# Mutating a minibinder against a Campylobacter TonB protein

The starting design was a 64-residue minibinder directed at a TonB family energy transducer from Campylobacter jejuni. It laid its fourth strand alongside a target strand and rested its helix on the neighbouring surface. All structures and outcomes here came from computational prediction, and none was measured in an assay.

Target sequence: MVSGNAKEQVKSYQALLMAHLTKFKKYPQEAIMQKQEGVVRIRVSIDESGNVLSKELKKSCPYAALNDEVLSLFKRASPLPKPPKEMLKDGEKISFVMPIDYNIKDYLGKK

Starting binder: QEEILLWSGPNMRFYVYRRGGRYYLRVDFRGVEFTFSDKTFEEIMARAITMRALLEAALAAEEQ

A model of the two together, with the target as the first chain:
């Protein structure tokens, strides 16, 4: 059984990451104007407080504007949500790879 | 190194592999790939059990 606050729903750390990043995500204006879309995969390492220690594109997309924005995103969004204590040993760092998806319909639907 | 699939479900996959004298667990969950390492097989398996329990609890809560 997962322990938690009764007024807060239990969410996976993946869901917390996605919600947090949504607040900082920007679609570069030049990419919108040129209808550039794609998925960028980024490798990120964080400490137990969520501070971004490293970031590196694992798989870029064809558009430099989107690739550059993904790196800037993690700079702006640091610190990320603190990982649950159960995921980490004391002092341990987490490494993960995640996709950052740039889709114009999704972007316009959220405005 | 060769990854061994420990467990798979519609939302998650767990892989274990050995590299450089350590054991690694890769947990793929809804597009995010988390990686952990431990010195012994027993430790990495305990971590896999903990991670599975955390993710299953989160999925169950979503059904509410």
């Amino acid at each position: 059984m997962v322990s938690g606050n009764a007024k807060e729903q239990v969410k996976s750390y993946q869901a917390l990451l996605m919600a947090h990043l949504t607040k900082f995500k920007k679609y570069p204006q030049e990419a919108i104007m040129q209808k550039q879309e794609g998925v960028v995969r980024i490798r990120v390492s964080i400490d137990e407080s969520g501070n971004v220690l490293s970031k590196e594109l694992k798989k870029s997309c064809p558009y430099a504007a989107l690739n550059d924005e993904v790196l800037s995103l993690f700079k702006r969004a640091s610190p990320l949500p603190k990982p649950p204590k159960e995921m980490l040993k004391d002092g341990e760092k987490i490494s993960f790879v995640m996709p950052i998806d740039y889709n114009i319909k999704d972007y316009l639907g959220k405005k | 190194q060769e990854e061994i699939l420990l467990w798979s479900g519609p939302n998650m996959r767990f892989y274990v592999y050995r590299r450089g004298g350590r054991y690694y667990l890769r947990v793929d969950f809804r597009g995010v790939e988390f990686t952990f390492s431990d010195k012994t097989f027993e430790e990495i398996m305990a971590r896999a059990i903990t991670m599975r329990a955390l993710l299953e609890a989160a999925l169950a809560a979503e059904e509410q």

Binder E33 and T35 paired through backbone hydrogen bonds with target V97 and S95. Binder F34 lay against target Y13, Q14, L17, M87 and F96, with binder F29, V32 and F36 on either side. Binder D38 and E43 formed salt bridges with target K89, while binder R47 paired with target E92 and hydrogen-bonded to the backbone of target M87.

Each mutant was built on, and compared with, the best design so far, called the reference. Mutations always refer to the binder.

## F29Y/L54Q/A57L

With F29Y/L54Q/A57L installed, the design was predicted to be an inferior binder. Y29, on the third strand, kept the phenylalanine's contacts with target S12 and Q14, and L57 made no lasting contact. The helix loosened: Q54 gave up the leucine's packing on target E86, and binder M51 left target M87. Those losses may explain the result.

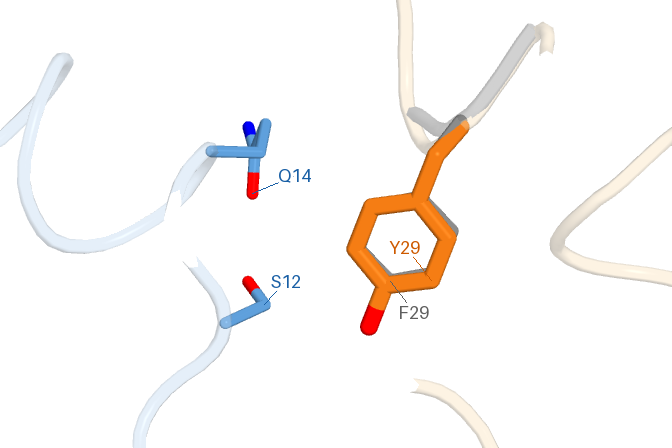
F29Y beside target S12 and Q14, with the old side chain in gray, the new one in orange and target residues in blue. Dashes in these pictures mark polar contacts in a single prediction; the discussion ignores those that don't recur across predictions.

## S8A/E33S/F34Y

Relative to the reference, S8A/E33S/F34Y weakened the modelled interaction. Residue 8 lay outside the interface. S33 preserved the strand pairing but lost the salt bridge to target K58. Y34 hydrogen-bonded to target Q14 and touched I94, but left Y13, L17 and M87, suggesting that a hydroxyl fitted poorly in this largely hydrophobic site.

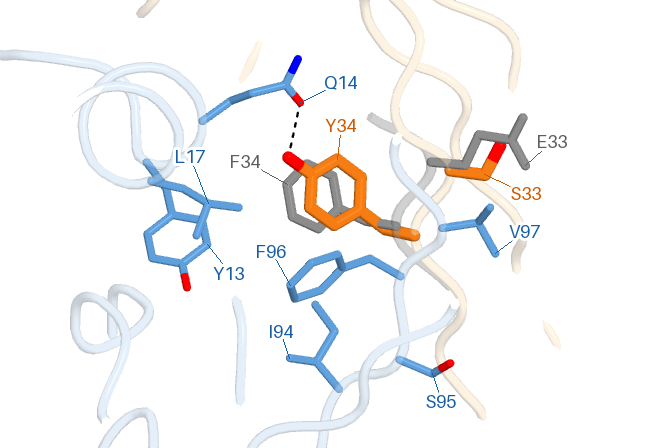
F34Y and E33S with target Y13, Q14, L17, F96 and V97.

## F29H/F36V/D38E

The F29H/F36V/D38E mutant was expected to bind more weakly than the reference. H29 gained a hydrogen bond to target S12, and E38 still paired with target K89. However, the smaller V36 no longer reached target M87, binder F34 lost target L17, and binder E43 lost its salt bridge. The new hydrogen bond apparently could not compensate.

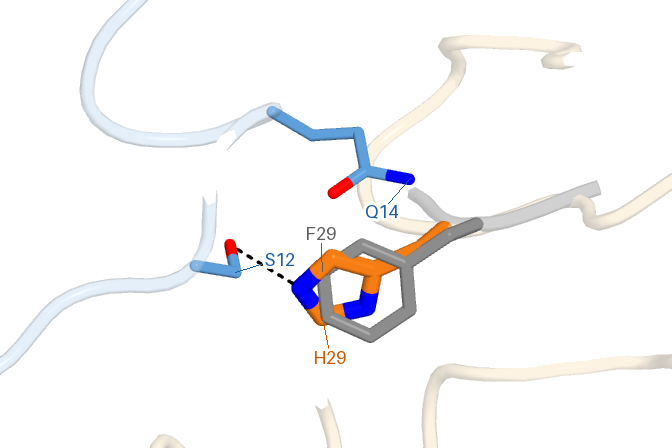
F29H beside target S12 and Q14.

## E33Q/A53N/A58I

E33Q/A53N/A58I tended to worsen predicted binding. Neutral Q33 kept its backbone bond to target V97 but could not form the salt bridge with K58. In the helix, N53 made no lasting contact, I58 touched target S12 as alanine had, and binder L54 slipped off target E86. Either loss could have contributed.

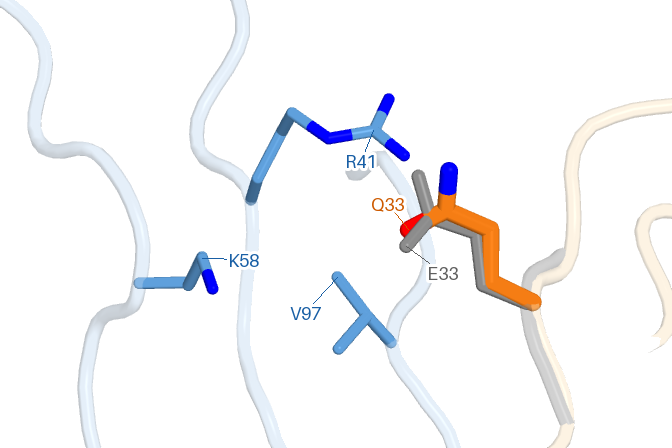
E33Q with target R41, K58 and V97.

## G31N/F34K/A58L

G31N/F34K/A58L seemed to hurt predicted binding badly. No reliable binding arrangement emerged, so the new contacts were unknown. Loop residue G31 had only grazed the target, and A58 had touched target S12. F34K was the likeliest culprit, since it put a charge where a ring had lain against target L17 and F96.

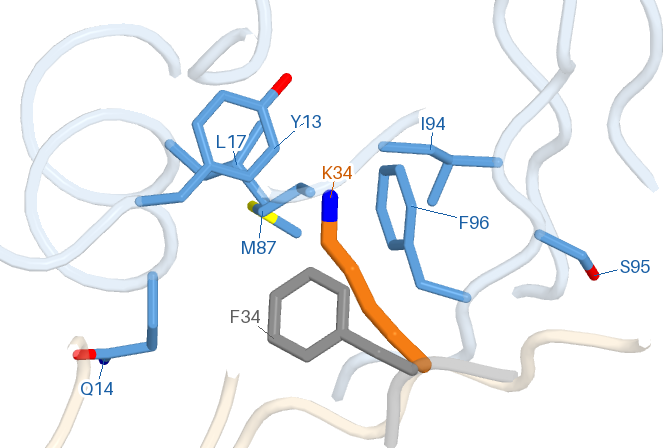
F34K laid onto the reference pose, among target Y13, L17, M87 and F96.

## F29Y/R47A/A57F

Applied to this binder, F29Y/R47A/A57F was predicted to be highly detrimental, and the complex could not be placed with confidence. Y29 had kept its contacts in an earlier mutant, and A57 lay off the interface. Suspicion therefore fell on R47A, which removed the side chain linking the helix to target E92 and the M87 backbone.

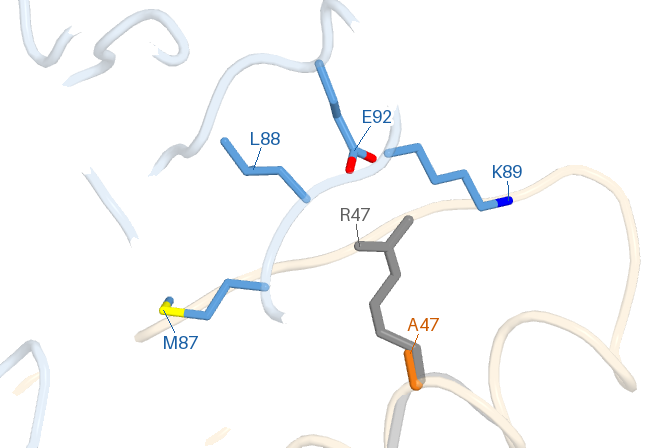
R47A laid onto the reference pose, near target M87, K89 and E92.

## S37N/D38W/L55D

Carrying S37N/D38W/L55D, the design was predicted to be a far poorer binder, with no dependable pose. S37 had only brushed target E92, and L55 target S12. D38W removed an acidic partner of target K89, while L55D put a charge in place of a hydrophobic helix residue. Both were plausible causes.

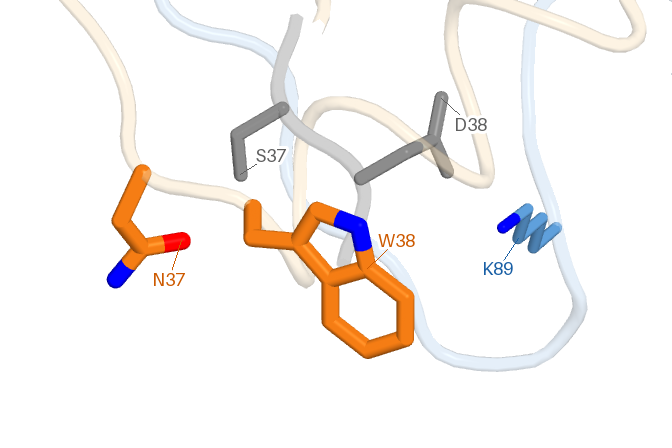
S37N and D38W laid onto the reference pose, near target K89.

## E2R/R19K/D38E

E2R/R19K/D38E made the modelled interaction neither clearly stronger nor weaker, and the reference stayed. Residues 2 and 19 lay away from the target, and E38 retained the salt bridge to target K89. That flexible lysine apparently accepted either length of acid.

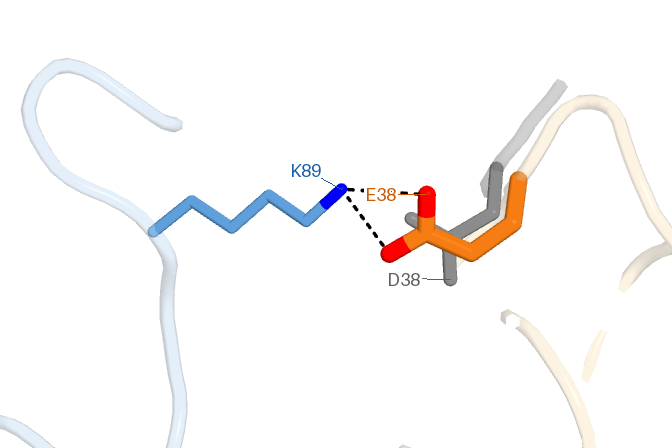
D38E beside target K89.

## E2R/M51V/L55F

The E2R/M51V/L55F mutant was predicted to bind more tightly, and it became the reference. R2 stayed clear of the target, and V51 only grazed target M87, on which methionine had rested. F55, however, bridged target S12 and M87, where leucine had hardly reached S12. Binder F34 exchanged target M87 for I94, and binder F36 added target L88 and I94. The smaller valine may have made room for the new ring, although the two were not tested separately.

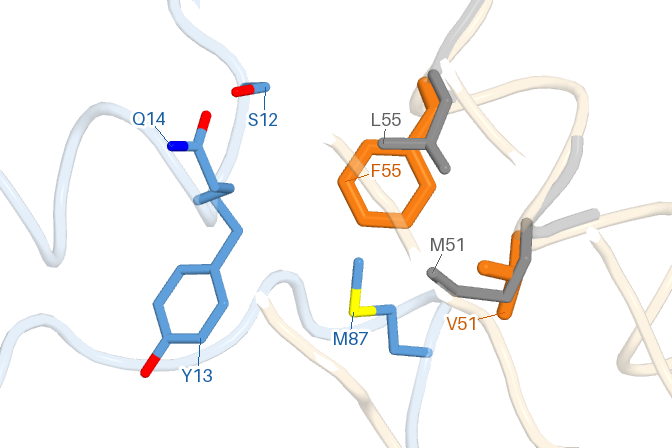
L55F and M51V with target S12, Y13, Q14 and M87.

## D38N/L54F/A61L

D38N/L54F/A61L tended to reduce predicted binding. The helix gained packing: F54 added target P84 to the leucine's contacts with E86 and M87, and L61 settled on target V10. Neutral N38, though, lost the salt bridge to target K89, which may have outweighed those gains.

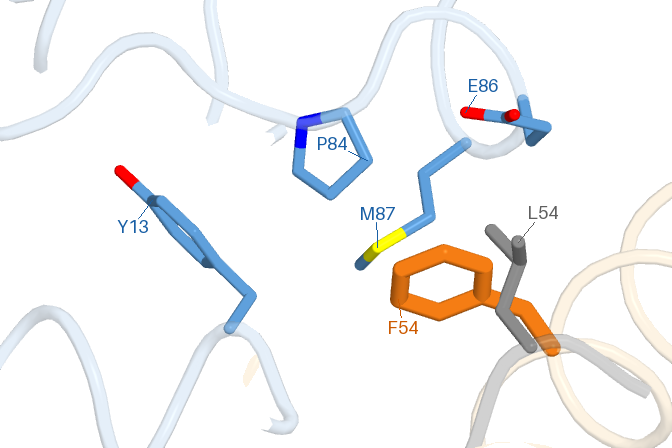
L54F with target Y13, P84, E86 and M87.

## S37V/R47V/L54R

In the prediction, S37V/R47V/L54R did severe harm. V37 touched target D90, and R54 traded contact with target M87 for P84 and a salt bridge to E86. V47 merely leaned on target K89, without the arginine's bonds to M87 and E92, and binder E43 lost K89. A new ion pair elsewhere seemed no substitute for this network.

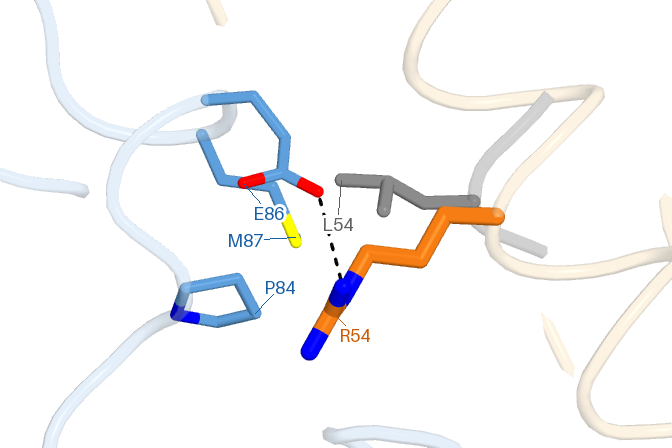
L54R with target P84, E86 and M87.

## G31D/F36Y/L54E

G31D/F36Y/L54E was predicted to be strongly detrimental. D31 touched target P99, and Y36 hydrogen-bonded to the backbone of target M87 but lost L88. E54 placed a negative charge beside target E86, probably causing repulsion. Both salt bridges to target K89 also disappeared, as did the contact between binder F34 and target L17.

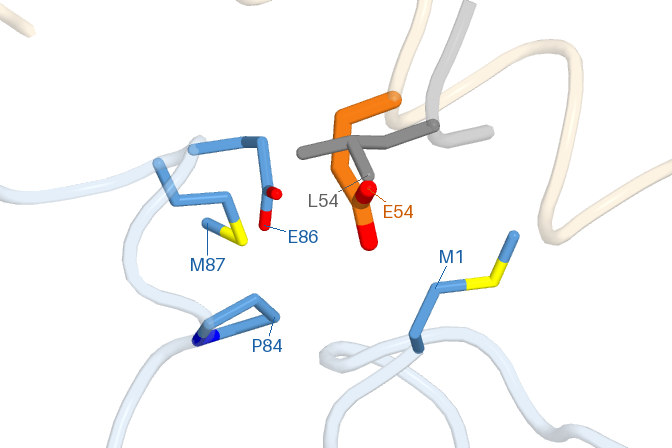
L54E with target P84, E86 and M87.

## F34Y/E43A/A58S

With F34Y/E43A/A58S, the design was expected to be an inferior binder. Y34 again hydrogen-bonded to target Q14 while withdrawing from Y13 and L17, and this time from I94 too. A43 gave up a salt bridge to target K89, and S58 lost target K11. The repeated behaviour of Y34 supported the idea that this site preferred an unsubstituted ring.

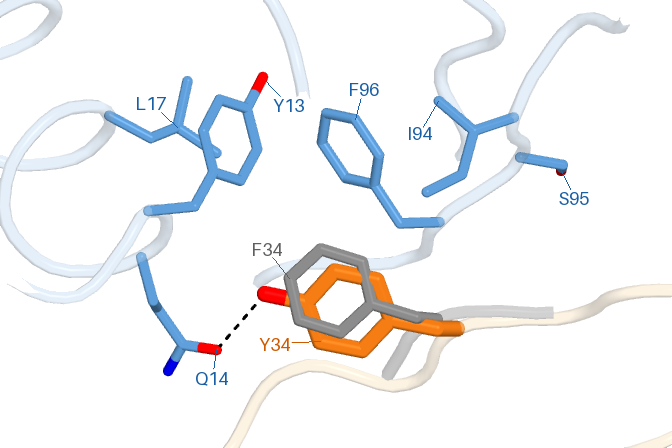
F34Y among target Y13, Q14, L17, I94 and F96.

## R47Y/T50K/F55T

Relative to the reference, R47Y/T50K/F55T greatly weakened the modelled interaction. Y47 reached the backbone of target E86 and touched K89, but lost the bonds to M87 and E92. K50 left target E86, and the small T55 left S12 and M87. The helix thus lost polar and hydrophobic anchors together.

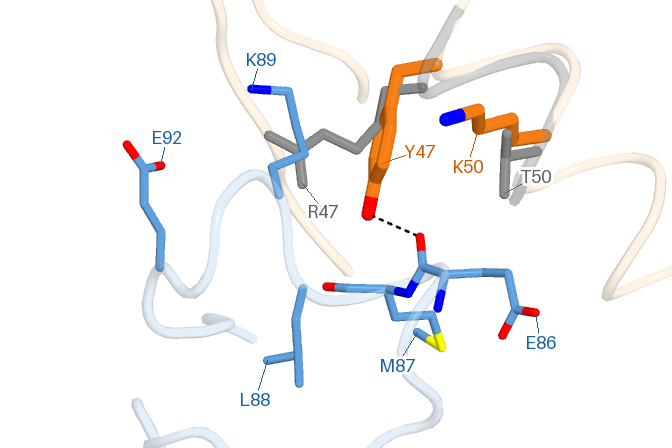
R47Y and T50K with target E86, M87, K89 and E92.

## E33I/R47I/Q64I

The E33I/R47I/Q64I mutant was predicted to bind far more weakly. I33 kept the backbone bond to target V97, the glutamate's only steady contact in this reference, and terminal residue 64 stayed off the target. I47 lost all the arginine's contacts, and binder F36 left target L88 and I94. Removing R47 was again the most plausible cause.

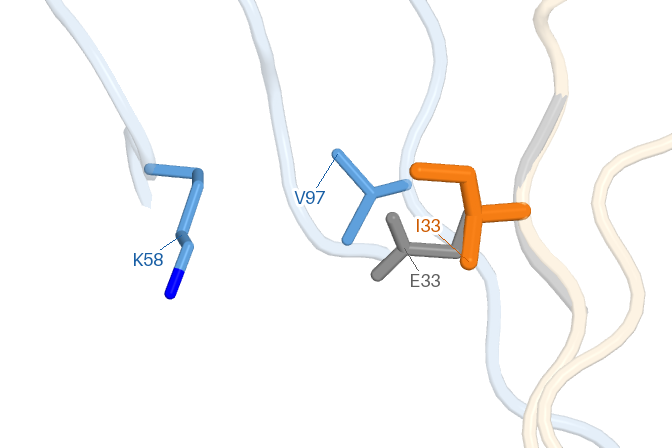
E33I with target K58 and V97.

## F29N/L54Y/A58W

F29N/L54Y/A58W sharply worsened predicted binding. N29 replaced ring packing with hydrogen bonds to target Q14, Y54 added target P84 and a bond to the Y13 backbone, and W58 kept target S12 but lost K11. Meanwhile, binder V32, F34 and F55 lost target F96, L17 and S12, respectively. Losing one ring while crowding in two others may have unseated the hydrophobic contacts.

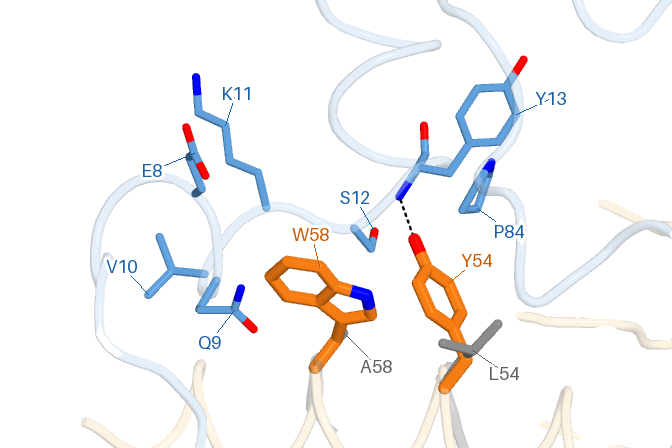
L54Y and A58W with target K11, S12, Y13 and P84.

## E33P/T35N/L54Q

E33P/T35N/L54Q appeared very damaging to predicted binding and yielded no trustworthy pose. Residues 33 and 35 had paired with target V97 and S95. Proline lacks a backbone amide hydrogen, and asparagine favours strands less than threonine, so the pairing probably failed. L54Q also removed the leucine that had rested on target E86 and M87.

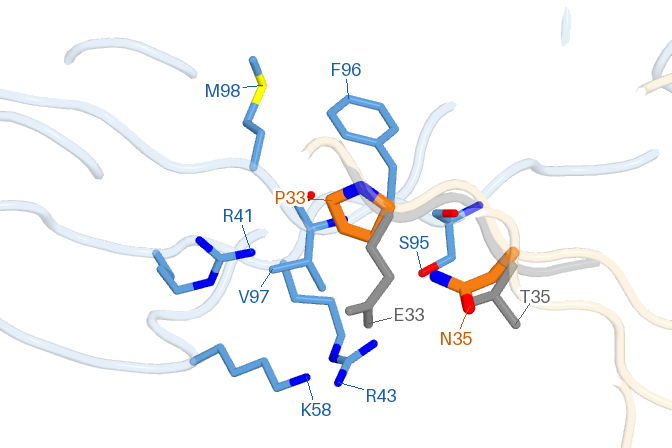
E33P and T35N laid onto the reference pose, along target S95, F96 and V97.

## T50R/R52H/L54H

Applied to the reference, T50R/R52H/L54H was predicted to be beneficial, and all three mutations were carried forward. R50 kept the threonine's packing on target E86 and added a hydrogen bond to its backbone. Residue 52 stayed off the interface. H54 extended the leucine's contacts to target S12, Y13 and P84, and hydrogen-bonded to both E86 and the Y13 backbone. A compact ring with two polar nitrogens seemed well suited to this partly polar site, though R50 may have shared the credit.

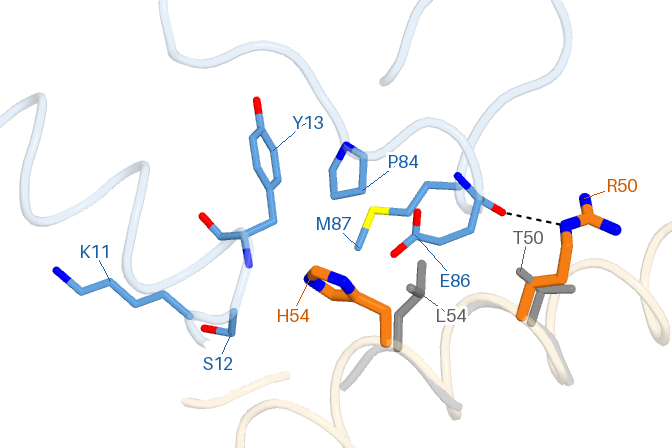
L54H and T50R with target S12, Y13, P84, E86 and M87.

## F34K/F36M/F55L

With F34K/F36M/F55L installed, the design was predicted to be a much worse binder, and no convincing complex emerged. The mutations removed the rings that had covered target Y13, L17, M87, L88, I94 and F96. As before, a lysine in the hydrophobic site at position 34 was a likely cause.

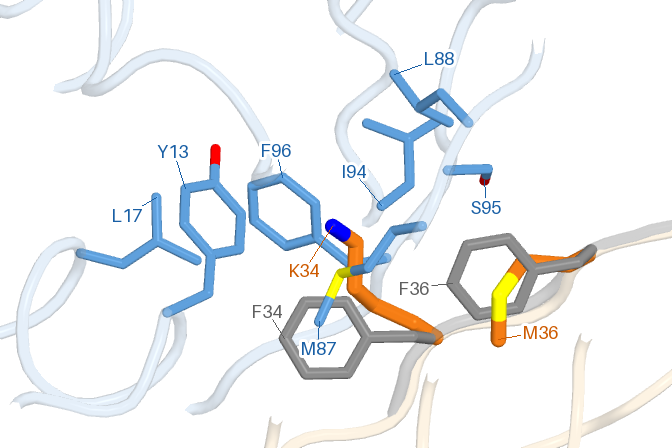
F34K and F36M laid onto the reference pose, among target L17, M87, L88, I94 and F96.

## What the target wanted from a binder

The best design carried E2R/T50R/M51V/R52H/L54H/L55F. It had a confidently modelled interface and was predicted to bind far better than the start.

Best binder: QREILLWSGPNMRFYVYRRGGRYYLRVDFRGVEFTFSDKTFEEIMARAIRVHAHFEAALAAEEQ

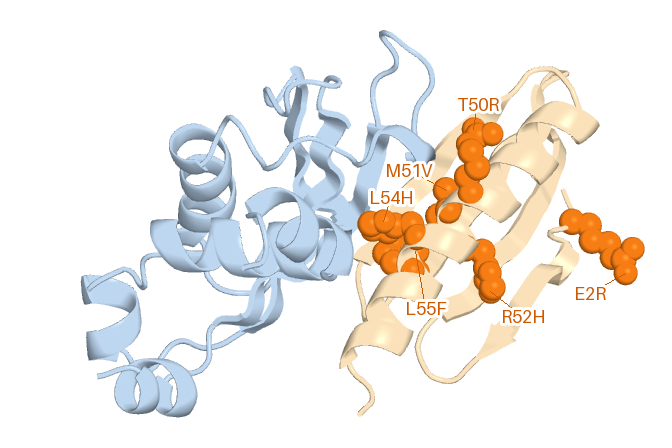
The whole final complex, with the target in pale blue, the binder in pale orange and side chains that differ from the start as orange spheres.

Because mutations came in groups, the preferences at single positions were inferences. The predictions favoured an intact binder strand at positions 33 to 35, paired with target V97 and S95. They favoured phenylalanines at binder positions 29, 34, 36 and 55, together with V32 and a small V51, covering the target surface from S12 and L17 across to M87, I94 and F96.

Around that core, the predictions favoured acids at binder positions 38 and 43 for target K89, and arginine at 47 for target E92 and the M87 backbone. Every mutant lacking R47 fared far worse. Binder R50 and H54 suited target E86, with the histidine also reaching the Y13 backbone, and alanine remained the preferred residue at 58.

The predictions argued against lysine or tyrosine at binder position 34, proline in the pairing strand, an acid facing target E86, and new hydrogen bonds gained at the expense of hydrophobic packing.